# Editing an antibody Fv against the Trypanozoon yippee-like protein

The antibody covered a surface of the Trypanozoon yippee-like protein built mostly from loops, with smaller contributions from strands and a helix. The patch offered exposed backbone groups for hydrogen bonding and aromatic rings for packing. All structures and binding effects described here were computed, not measured.

Target: MVQRIRVLHCGVDSYGCGHCGAYFCDKSDVISRNFNGKFGKAYLVSRCFNFYFGPAEEKELMTGKHIVRDAFCSNCDSYFGWTYDFAYEDKERYKVSRFVVERQLLQAIAAGPAAGS

Starting antibody: VH: DVQLQESGPSLVKPSQTLSLTCSVTGDSITGRSWSWIRKFPGNRLEYMGYVNARGETSYNPSLKSRISITRDTSKNQYYLDLNSVTTEDTATYYCANNRLDYWGQGTLVTVSA VL: DIVLTQSPATLSVTPGNSVSLSCRASQSVSILLHWYQQKSHESPRLLIKYASVLESGIPSRFSGSGSGTDFTLSINSVETEDFGMYFCQQNKNNKYTFGGGTKLEIK

Structure prediction before any mutation:
Amino acid sequence: MVQRIRVLHCGVDSYGCGHCGAYFCDKSDVISRNFNGKFGKAYLVSRCFNFYFGPAEEKELMTGKHIVRDAFCSNCDSYFGWTYDFAYEDKERYKVSRFVVERQLLQAIAAGPAAGS
Amino acid sequence: DVQLQESGPSLVKPSQTLSLTCSVTGDSITGRSWSWIRKFPGNRLEYMGYVNARGETSYNPSLKSRISITRDTSKNQYYLDLNSVTTEDTATYYCANNRLDYWGQGTLVTVSA
Amino acid sequence: DIVLTQSPATLSVTPGNSVSLSCRASQSVSILLHWYQQKSHESPRLLIKYASVLESGIPSRFSGSGSGTDFTLSINSVETEDFGMYFCQQNKNNKYTFGGGTKLEIK
């Protein structure tokens, strides 16, 4: 799950940890921008890198009961979102194994200059 | 709950290396990031740096190559070495988790001839 | 580097009154701004994280607001145990810095 070597982005527009800049996902990995977290707008994304999970917790969300885990930056320990381990409602199961990332806890990382600096 | 405690000398001579230990209980240091902070006379706080779960470090640029943060996972301890100290390094030194919500008691280190 | 400027440097207040402490960042830190209290002979204590989220165990008379460059810590109905130093701290882009502090003293 957590890689031995830090995963680096490959010159595409991406999101990273707002605290330390560790790469989390590409902007093209965003499935939906219609999510909300503790800090306002959040995104559902298909995959993340450079993270670890907190303990699984059962939570009653607006869309029903789920089992979730908080996600933390593997570089600096900062919370940035959560993942869905399980959704009790069938219509919510598309979220399982995907991440919700808190937009205000991210920074945008632009694709590098033409030289790939 | 996580508890941290600093230990080391309270007096260091100029040009020597200041070496401190942080002993961590209640969590494994291998799964988290751990930091050092100091408070100068006059109540100015300075974040010094951290070591992360992979053993990688990030240091305050003002400390340049003088600082080293290391760890010993078998003892559940991490360490601060600050080289070539001067009297301006006199401060209370704190260890803390990198979220800065758990802090040690702090240890005053005086740099004096 | 991101500089945090706290004002005022010293704030005298009669217990029971309310106060606000200011922290201004030299560039945007989004909501990645946190508030600490340090009483004499104690370690810093986290009060508010992410500009506005009250840390567990902190009395509800403390609150925080702001985003970007302008942040405020508010203490409603100050108690005698509240005197001490207050620091803001930001940790955007691996540039962890503290403000210079505000001393809250009882008038």
């Amino acid at each position: 799950m957590v890689q031995r070597i830090r995963v680096l982005h490959c010159g595409v527009d991406s999101y990273g940890c707002g605290h330390c800049g560790a790469y989390f996902c590409d902007k093209s990995d965003v499935i939906s921008r219609n999510f909300n977290g503790k800090f306002g707008k959040a995104y559902l994304v298909s995959r993340c890198f450079n993270f670890y999970f907190g303990p699984a917790e059962e939570k009653e969300l607006m869309t029903g009961k789920h089992i979730v885990r908080d996600a933390f930056c593997s570089n600096c320990d900062s919370y940035f979102g959560w993942t869905y381990d399980f959704a009790y409602e069938d219509k919510e199961r598309y979220k399982v194994s995907r991440f919700v990332v808190e937009r205000q806890l991210l920074q945008a990382i632009a694709a590098g200059p033409a030289a790939g600096s | 709950d996580v508890q941290l405690q600093e230990s080391g000398p309270s007096l260091v001579k100029p040009s020597q290396t200041l070496s401190l230990t942080c002993s961590v209980t209640g969590d494994s240091i291998t799964g988290r990031s751990w930091s050092w902070i100091r408070k100068f006379p006059g109540n100015r706080l300075e974040y010094m740096g951290y070591v992360n779960a992979r053993g990688e470090t990030s240091y305050n640029p003002s400390l340049k190559s003088r600082i080293s943060i290391t760890r010993d996972t078998s003892k559940n301890q991490y360490y601060l070495d600050l080289n070539s100290v001067t009297t301006e390094d006199t401060a209370t030194y704190y260890c803390a988790n990198n979220r800065l919500d758990y802090w040690g008691q702090g240890t005053l280190v005086t740099v004096s001839a | 580097d991101i500089v945090l400027t706290q004002s005022p440097a010293t704030l005298s207040v009669t217990p029971g009154n309310s106060v606000s402490l200011s922290c201004r960042a030299s560039q945007s830190v989004s909501i990645l701004l946190h508030w600490y209290q340090q009483k004499s002979h104690e370690s810093p204590r986290l009060l508010i994280k992410y500009a506005s989220v009250l840390e567990s165990g902190i009395p509800s008379r403390f609150s925080g607001s702001g985003s970007g460059t302008d942040f405020t810590l508010s203490i409603n109905s100050v108690e005698t145990e509240d005197f001490g130093m207050y620091f803001c701290q930001q940790n955007k882009n691996n540039k962890y810095t503290f403000g210079g502090g505000t001393k809250l003293e009882i008038k």

Residues are numbered sequentially along each chain. HC and LC mark the antibody's heavy and light chains, and residues without either label belong to the target. At the start, the HC lay against S74 through D77, Y52 and the N-terminal segment, while the LC covered G18 through C20, F39, Q104, L105 and Q107.

1. HC R99->K + LC Y50->I was predicted to be very harmful. HC R99 had hydrogen-bonded to Y52 and the D77 backbone while resting against F72, and LC Y50 had packed against H19, F39 and L105. The variant could not be placed reliably, but losing both the branched guanidinium group and the broad ring may explain the result.

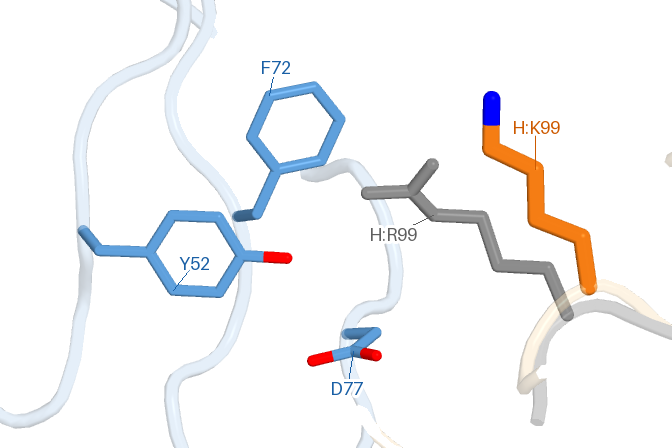
HC R99->K overlaid on the parent pose, with the old side chain gray, the new one orange, and target Y52, F72 and D77 blue. The close-ups each come from a single predicted structure, whose polar contacts are dashed; the text follows the consensus of the predictions, so the two can differ.

2. HC R54->K + LC L32->T + LC Y50->V gave a large predicted loss. HC R54 had hydrogen-bonded to S74 and the Q3 backbone, and LC L32 had covered G18 and H19. No dependable pose emerged, though the smaller LC side chains plausibly left H19 and F39 less well covered.

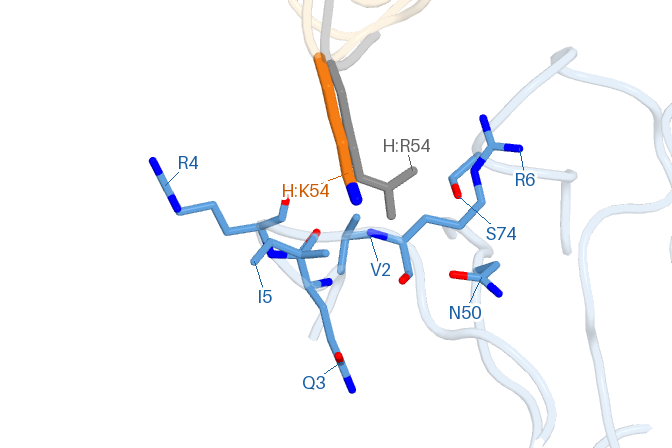
HC R54->K overlaid on the parent pose near target Q3, R4, R6 and S74.

3. With HC N52->F + LC N94->E, the antibody was predicted to bind far more weakly. HC N52 had hydrogen-bonded to N75, which a phenyl ring cannot do, and LC N94 had paired backbones with H19 beside C20. The new contacts were uncertain, and either edit could have been responsible.

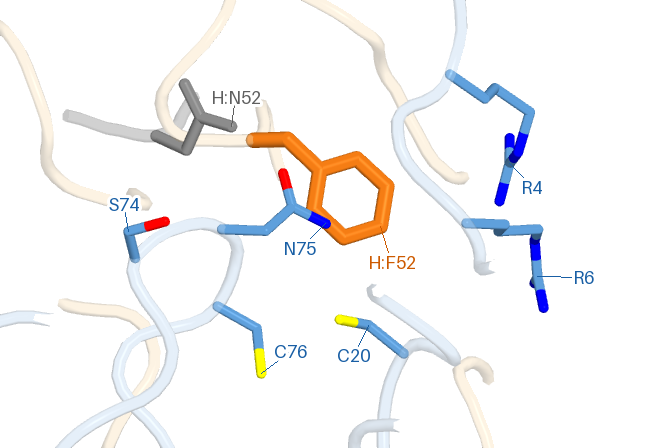
HC N52->F with target S74, N75 and C76.

4. LC Y50->F + LC V53->Y + LC N91->D was expected to hurt. LC F50 kept F39 and L105 but lost H19, while LC D91 touched H19 without the former hydrogen bond. LC Y53 met F39 as valine had. A looser hold on H19 was the likely cost.

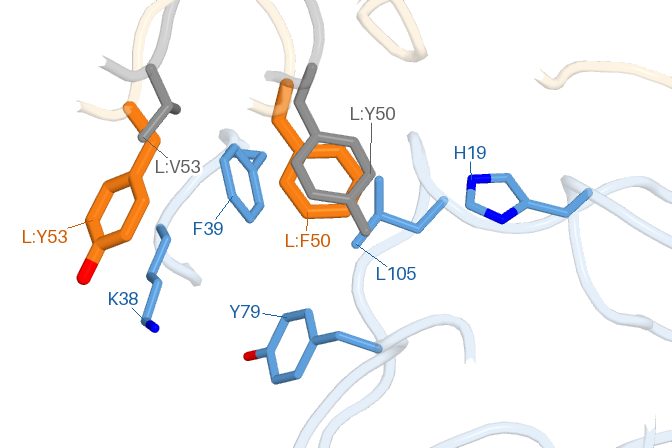
LC Y50->F + LC V53->Y with target H19, F39 and L105.

5. HC R32->S + LC V53->I brought a predicted loss. LC I53 preserved the F39 contact, but HC S32 scarcely reached Y52 and D77, against which arginine had packed. Serine was probably too short.

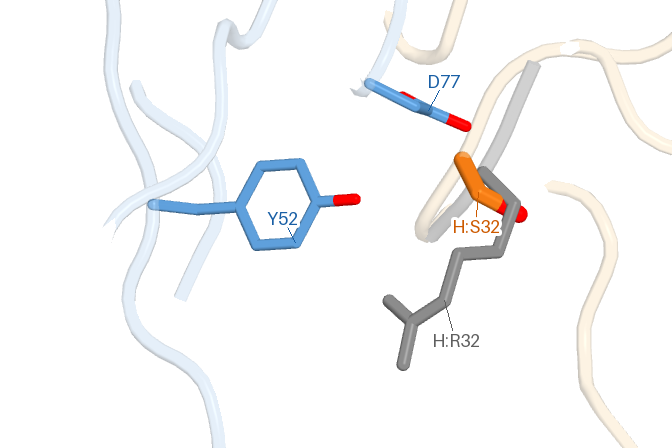
HC R32->S beside target Y52 and D77.

6. HC S33->T + HC R99->K + LC L32->Y was expected to hurt badly. HC S33 had fitted against N75, C76 and D77, and LC L32 against G18 and H19. Added bulk or the loss of the HC R99 hydrogen bonds could have mattered, but no trustworthy pose was available to decide.

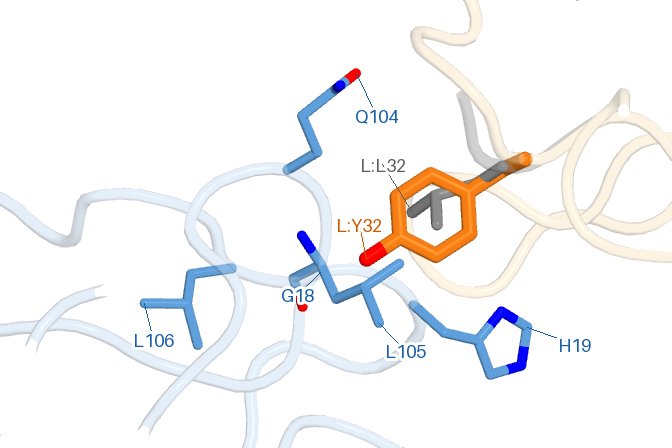
LC L32->Y with target G18, H19, Q104 and L105.

7. HC R32->Y + LC S30->G was predicted to be harmless, with about no change, and the parent sequence was retained. HC Y32 kept the Y52 packing but not that on D77, and LC G30 gave up a hydrogen bond to the Q104 backbone. Together with round 5, this suggested that reaching Y52 mattered more than a positive charge at HC position 32.

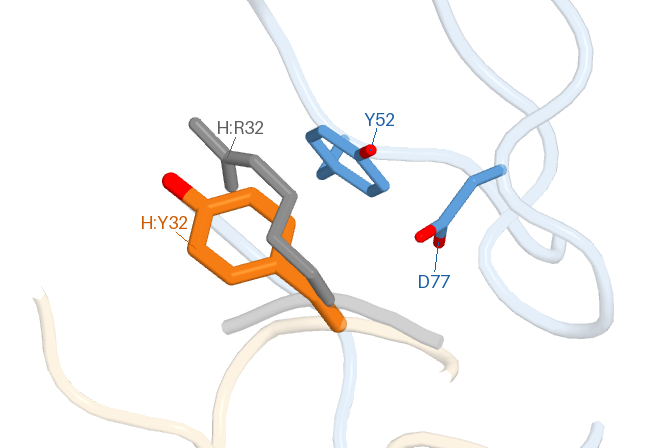
HC R32->Y beside target Y52 and D77.

8. HC R32->I + HC A53->H produced a large predicted loss. Isoleucine may have fallen short of Y52, while histidine may have crowded S74, which alanine had only grazed. Both explanations remained tentative because the variant's placement was uncertain.

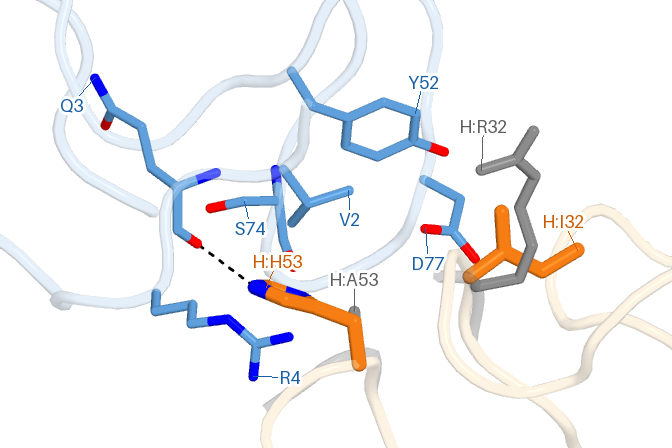
HC R32->I + HC A53->H with target Y52, S74 and D77.

9. HC S58->Y + LC S52->K was predicted to be helpful, and the variant became the parent sequence. Neither position touched the target consistently before or after. HC Y50 gained packing against C76, perhaps through a local adjustment, but the contacts did not clearly explain the gain.

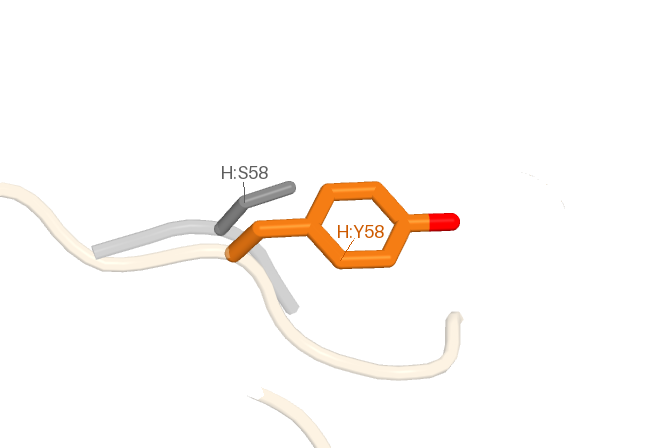
HC S58->Y, with no target residue near enough to draw.

10. With LC K92->Y + LC K95->Q + LC Y96->W, the antibody was predicted to bind more tightly, and all three edits were kept. LC Y96 had only brushed C76, whereas tryptophan packed against C76 and H19 and hydrogen-bonded to the H19 backbone. LC N94 also gained a bond to the C20 backbone. Because LC Y92 stayed peripheral and LC Q95 made no lasting contact, the indole bridging the two target loops was the likeliest contributor, though it was not tested alone.

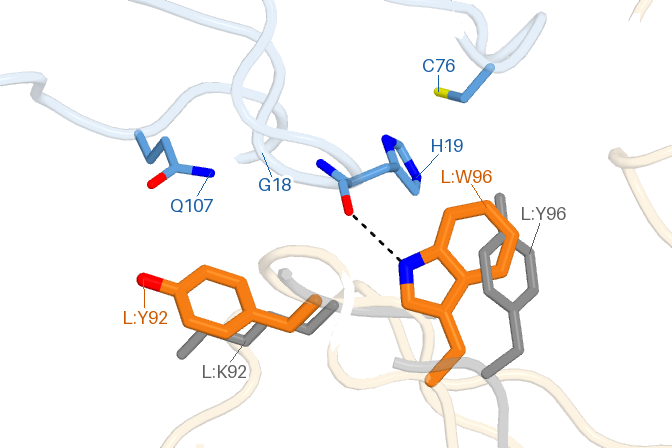
LC K92->Y + LC Y96->W with target G18, H19, C76 and Q107.

11. HC Y58->I + HC N98->G + HC R99->E was predicted to be severely harmful. HC N98 and HC R99 had hydrogen-bonded to the backbones of C76 and D77, respectively. The new pose was unresolved, but glutamate could have repelled D77, and glycine could have loosened the antibody loop.

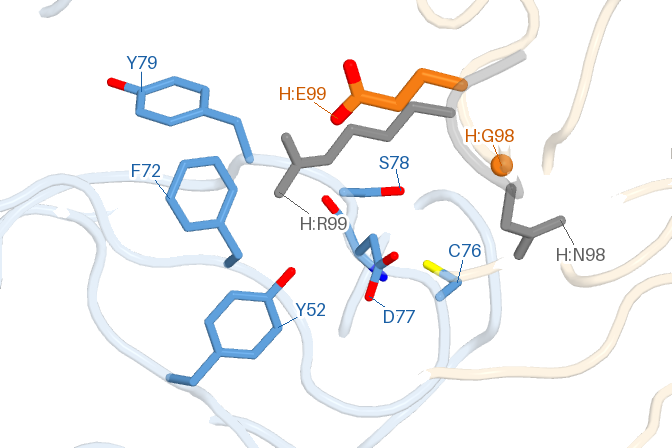
HC N98->G + HC R99->E with target Y52, F72, C76 and D77.

12. HC A53->S + HC T57->A + LC L33->T gave a predicted gain and entered the parent sequence. HC S53 hydrogen-bonded to the S74 backbone, and HC Y58 now bonded to N75, although HC R54 lost its bond to S74. A small hydroxyl side chain apparently suited this loop. The other two edited positions made no persistent contact but may have acted indirectly.

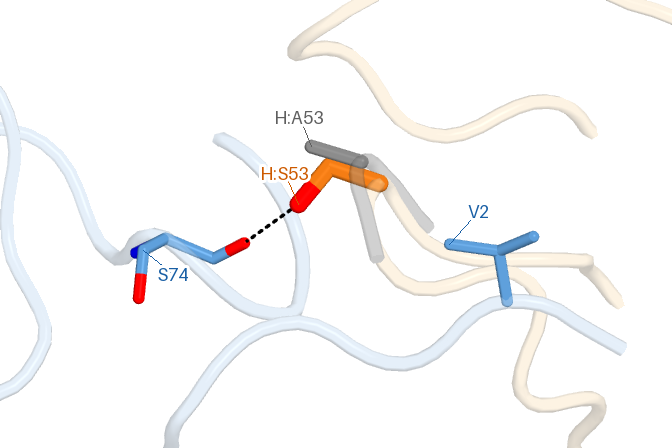
HC A53->S beside target V2 and S74.

13. HC R32->G + LC L32->F + LC N91->S was expected to hurt greatly. LC F32 kept leucine's partners, and LC S91 added hydrogen bonding to H19. However, HC G32 lost Y52, LC S30 lost its Q104 bond, and LC W96 no longer packed against C76. These losses presumably outweighed the new contacts.

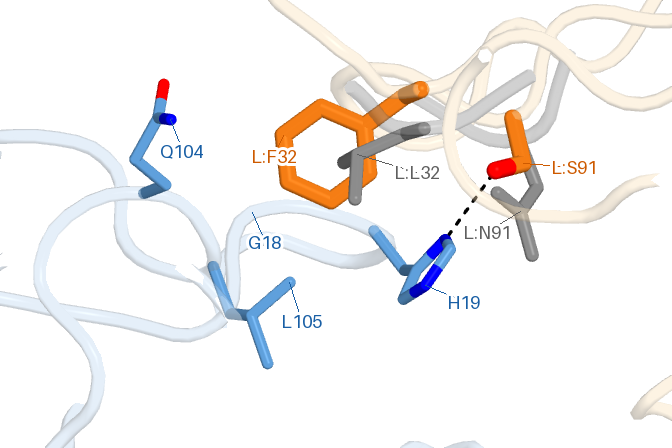
LC L32->F + LC N91->S with target G18, H19 and L105.

14. HC R54->E + HC R99->Q + LC N93->R led to a large predicted loss. LC R93 preserved the bonds to G18, H19 and Q107, which pointed toward the HC edits. HC Q99 held D77 but lost Y52 and F72. HC E54 removed a positive charge near R6, yet also gave up the packing against Q3 and R6.

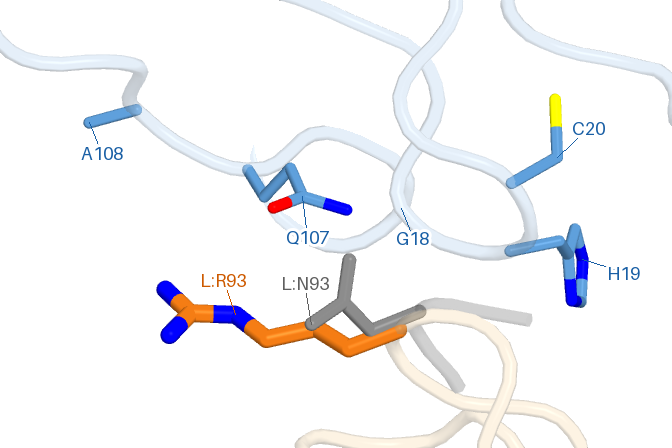
LC N93->R with target G18, H19 and Q107.

15. HC R54->P + LC N94->D was predicted to be harmful. Proline lost the Q3 and R6 packing, and neighboring HC S53 lost its bond to S74. LC D94 still paired with H19 but no longer bonded to the C20 backbone. A restored bond from LC N91 to H19 apparently did not compensate.

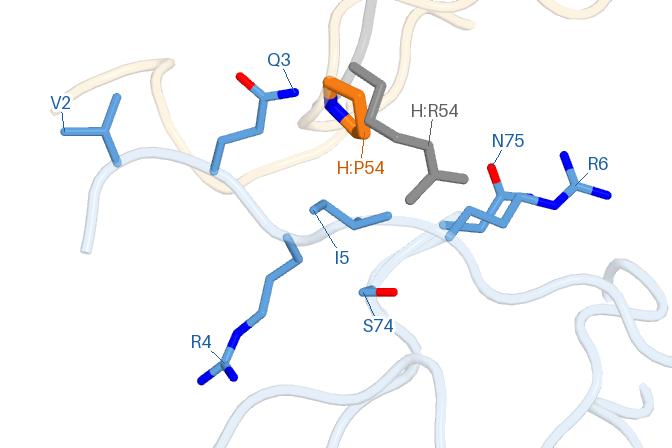
HC R54->P with target Q3, R4, R6 and S74.

The best design came from round 12 and was predicted to bind far more tightly than the start. It carried HC A53->S + HC T57->A + HC S58->Y + LC L33->T + LC S52->K + LC K92->Y + LC K95->Q + LC Y96->W.

Final antibody: VH: DVQLQESGPSLVKPSQTLSLTCSVTGDSITGRSWSWIRKFPGNRLEYMGYVNSRGEAYYNPSLKSRISITRDTSKNQYYLDLNSVTTEDTATYYCANNRLDYWGQGTLVTVSA VL: DIVLTQSPATLSVTPGNSVSLSCRASQSVSILTHWYQQKSHESPRLLIKYAKVLESGIPSRFSGSGSGTDFTLSINSVETEDFGMYFCQQNYNNQWTFGGGTKLEIK

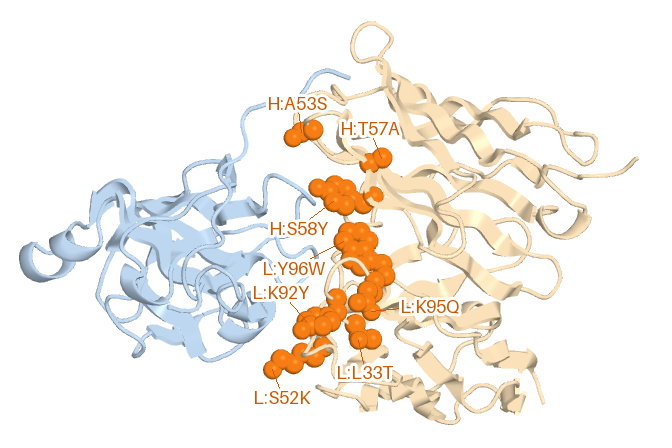
The final complex, with the target pale blue, the antibody pale orange and the changed side chains as orange spheres.

The predictions favored a binder that gripped both the S74 to D77 loop and the G18 to C20 loop. The first was best served by compact polar residues at HC positions 33, 52, 53 and 98, tyrosine at HC 58, and arginine at HC 99, which also reached Y52 and F72. HC 32 appeared to need a long or aromatic side chain against Y52. The second loop favored backbone pairing with LC 93 and LC 94, leucine at LC 32, tyrosine at LC 50 spanning H19 and F39, and tryptophan at LC 96 linking the two loops. The predictions disfavored variants that shortened HC 32, replaced HC R54 or HC R99, removed the ring at LC 50, or put acids at LC 91 or LC 94. Since every round combined edits, these preferences for single positions remained inferences.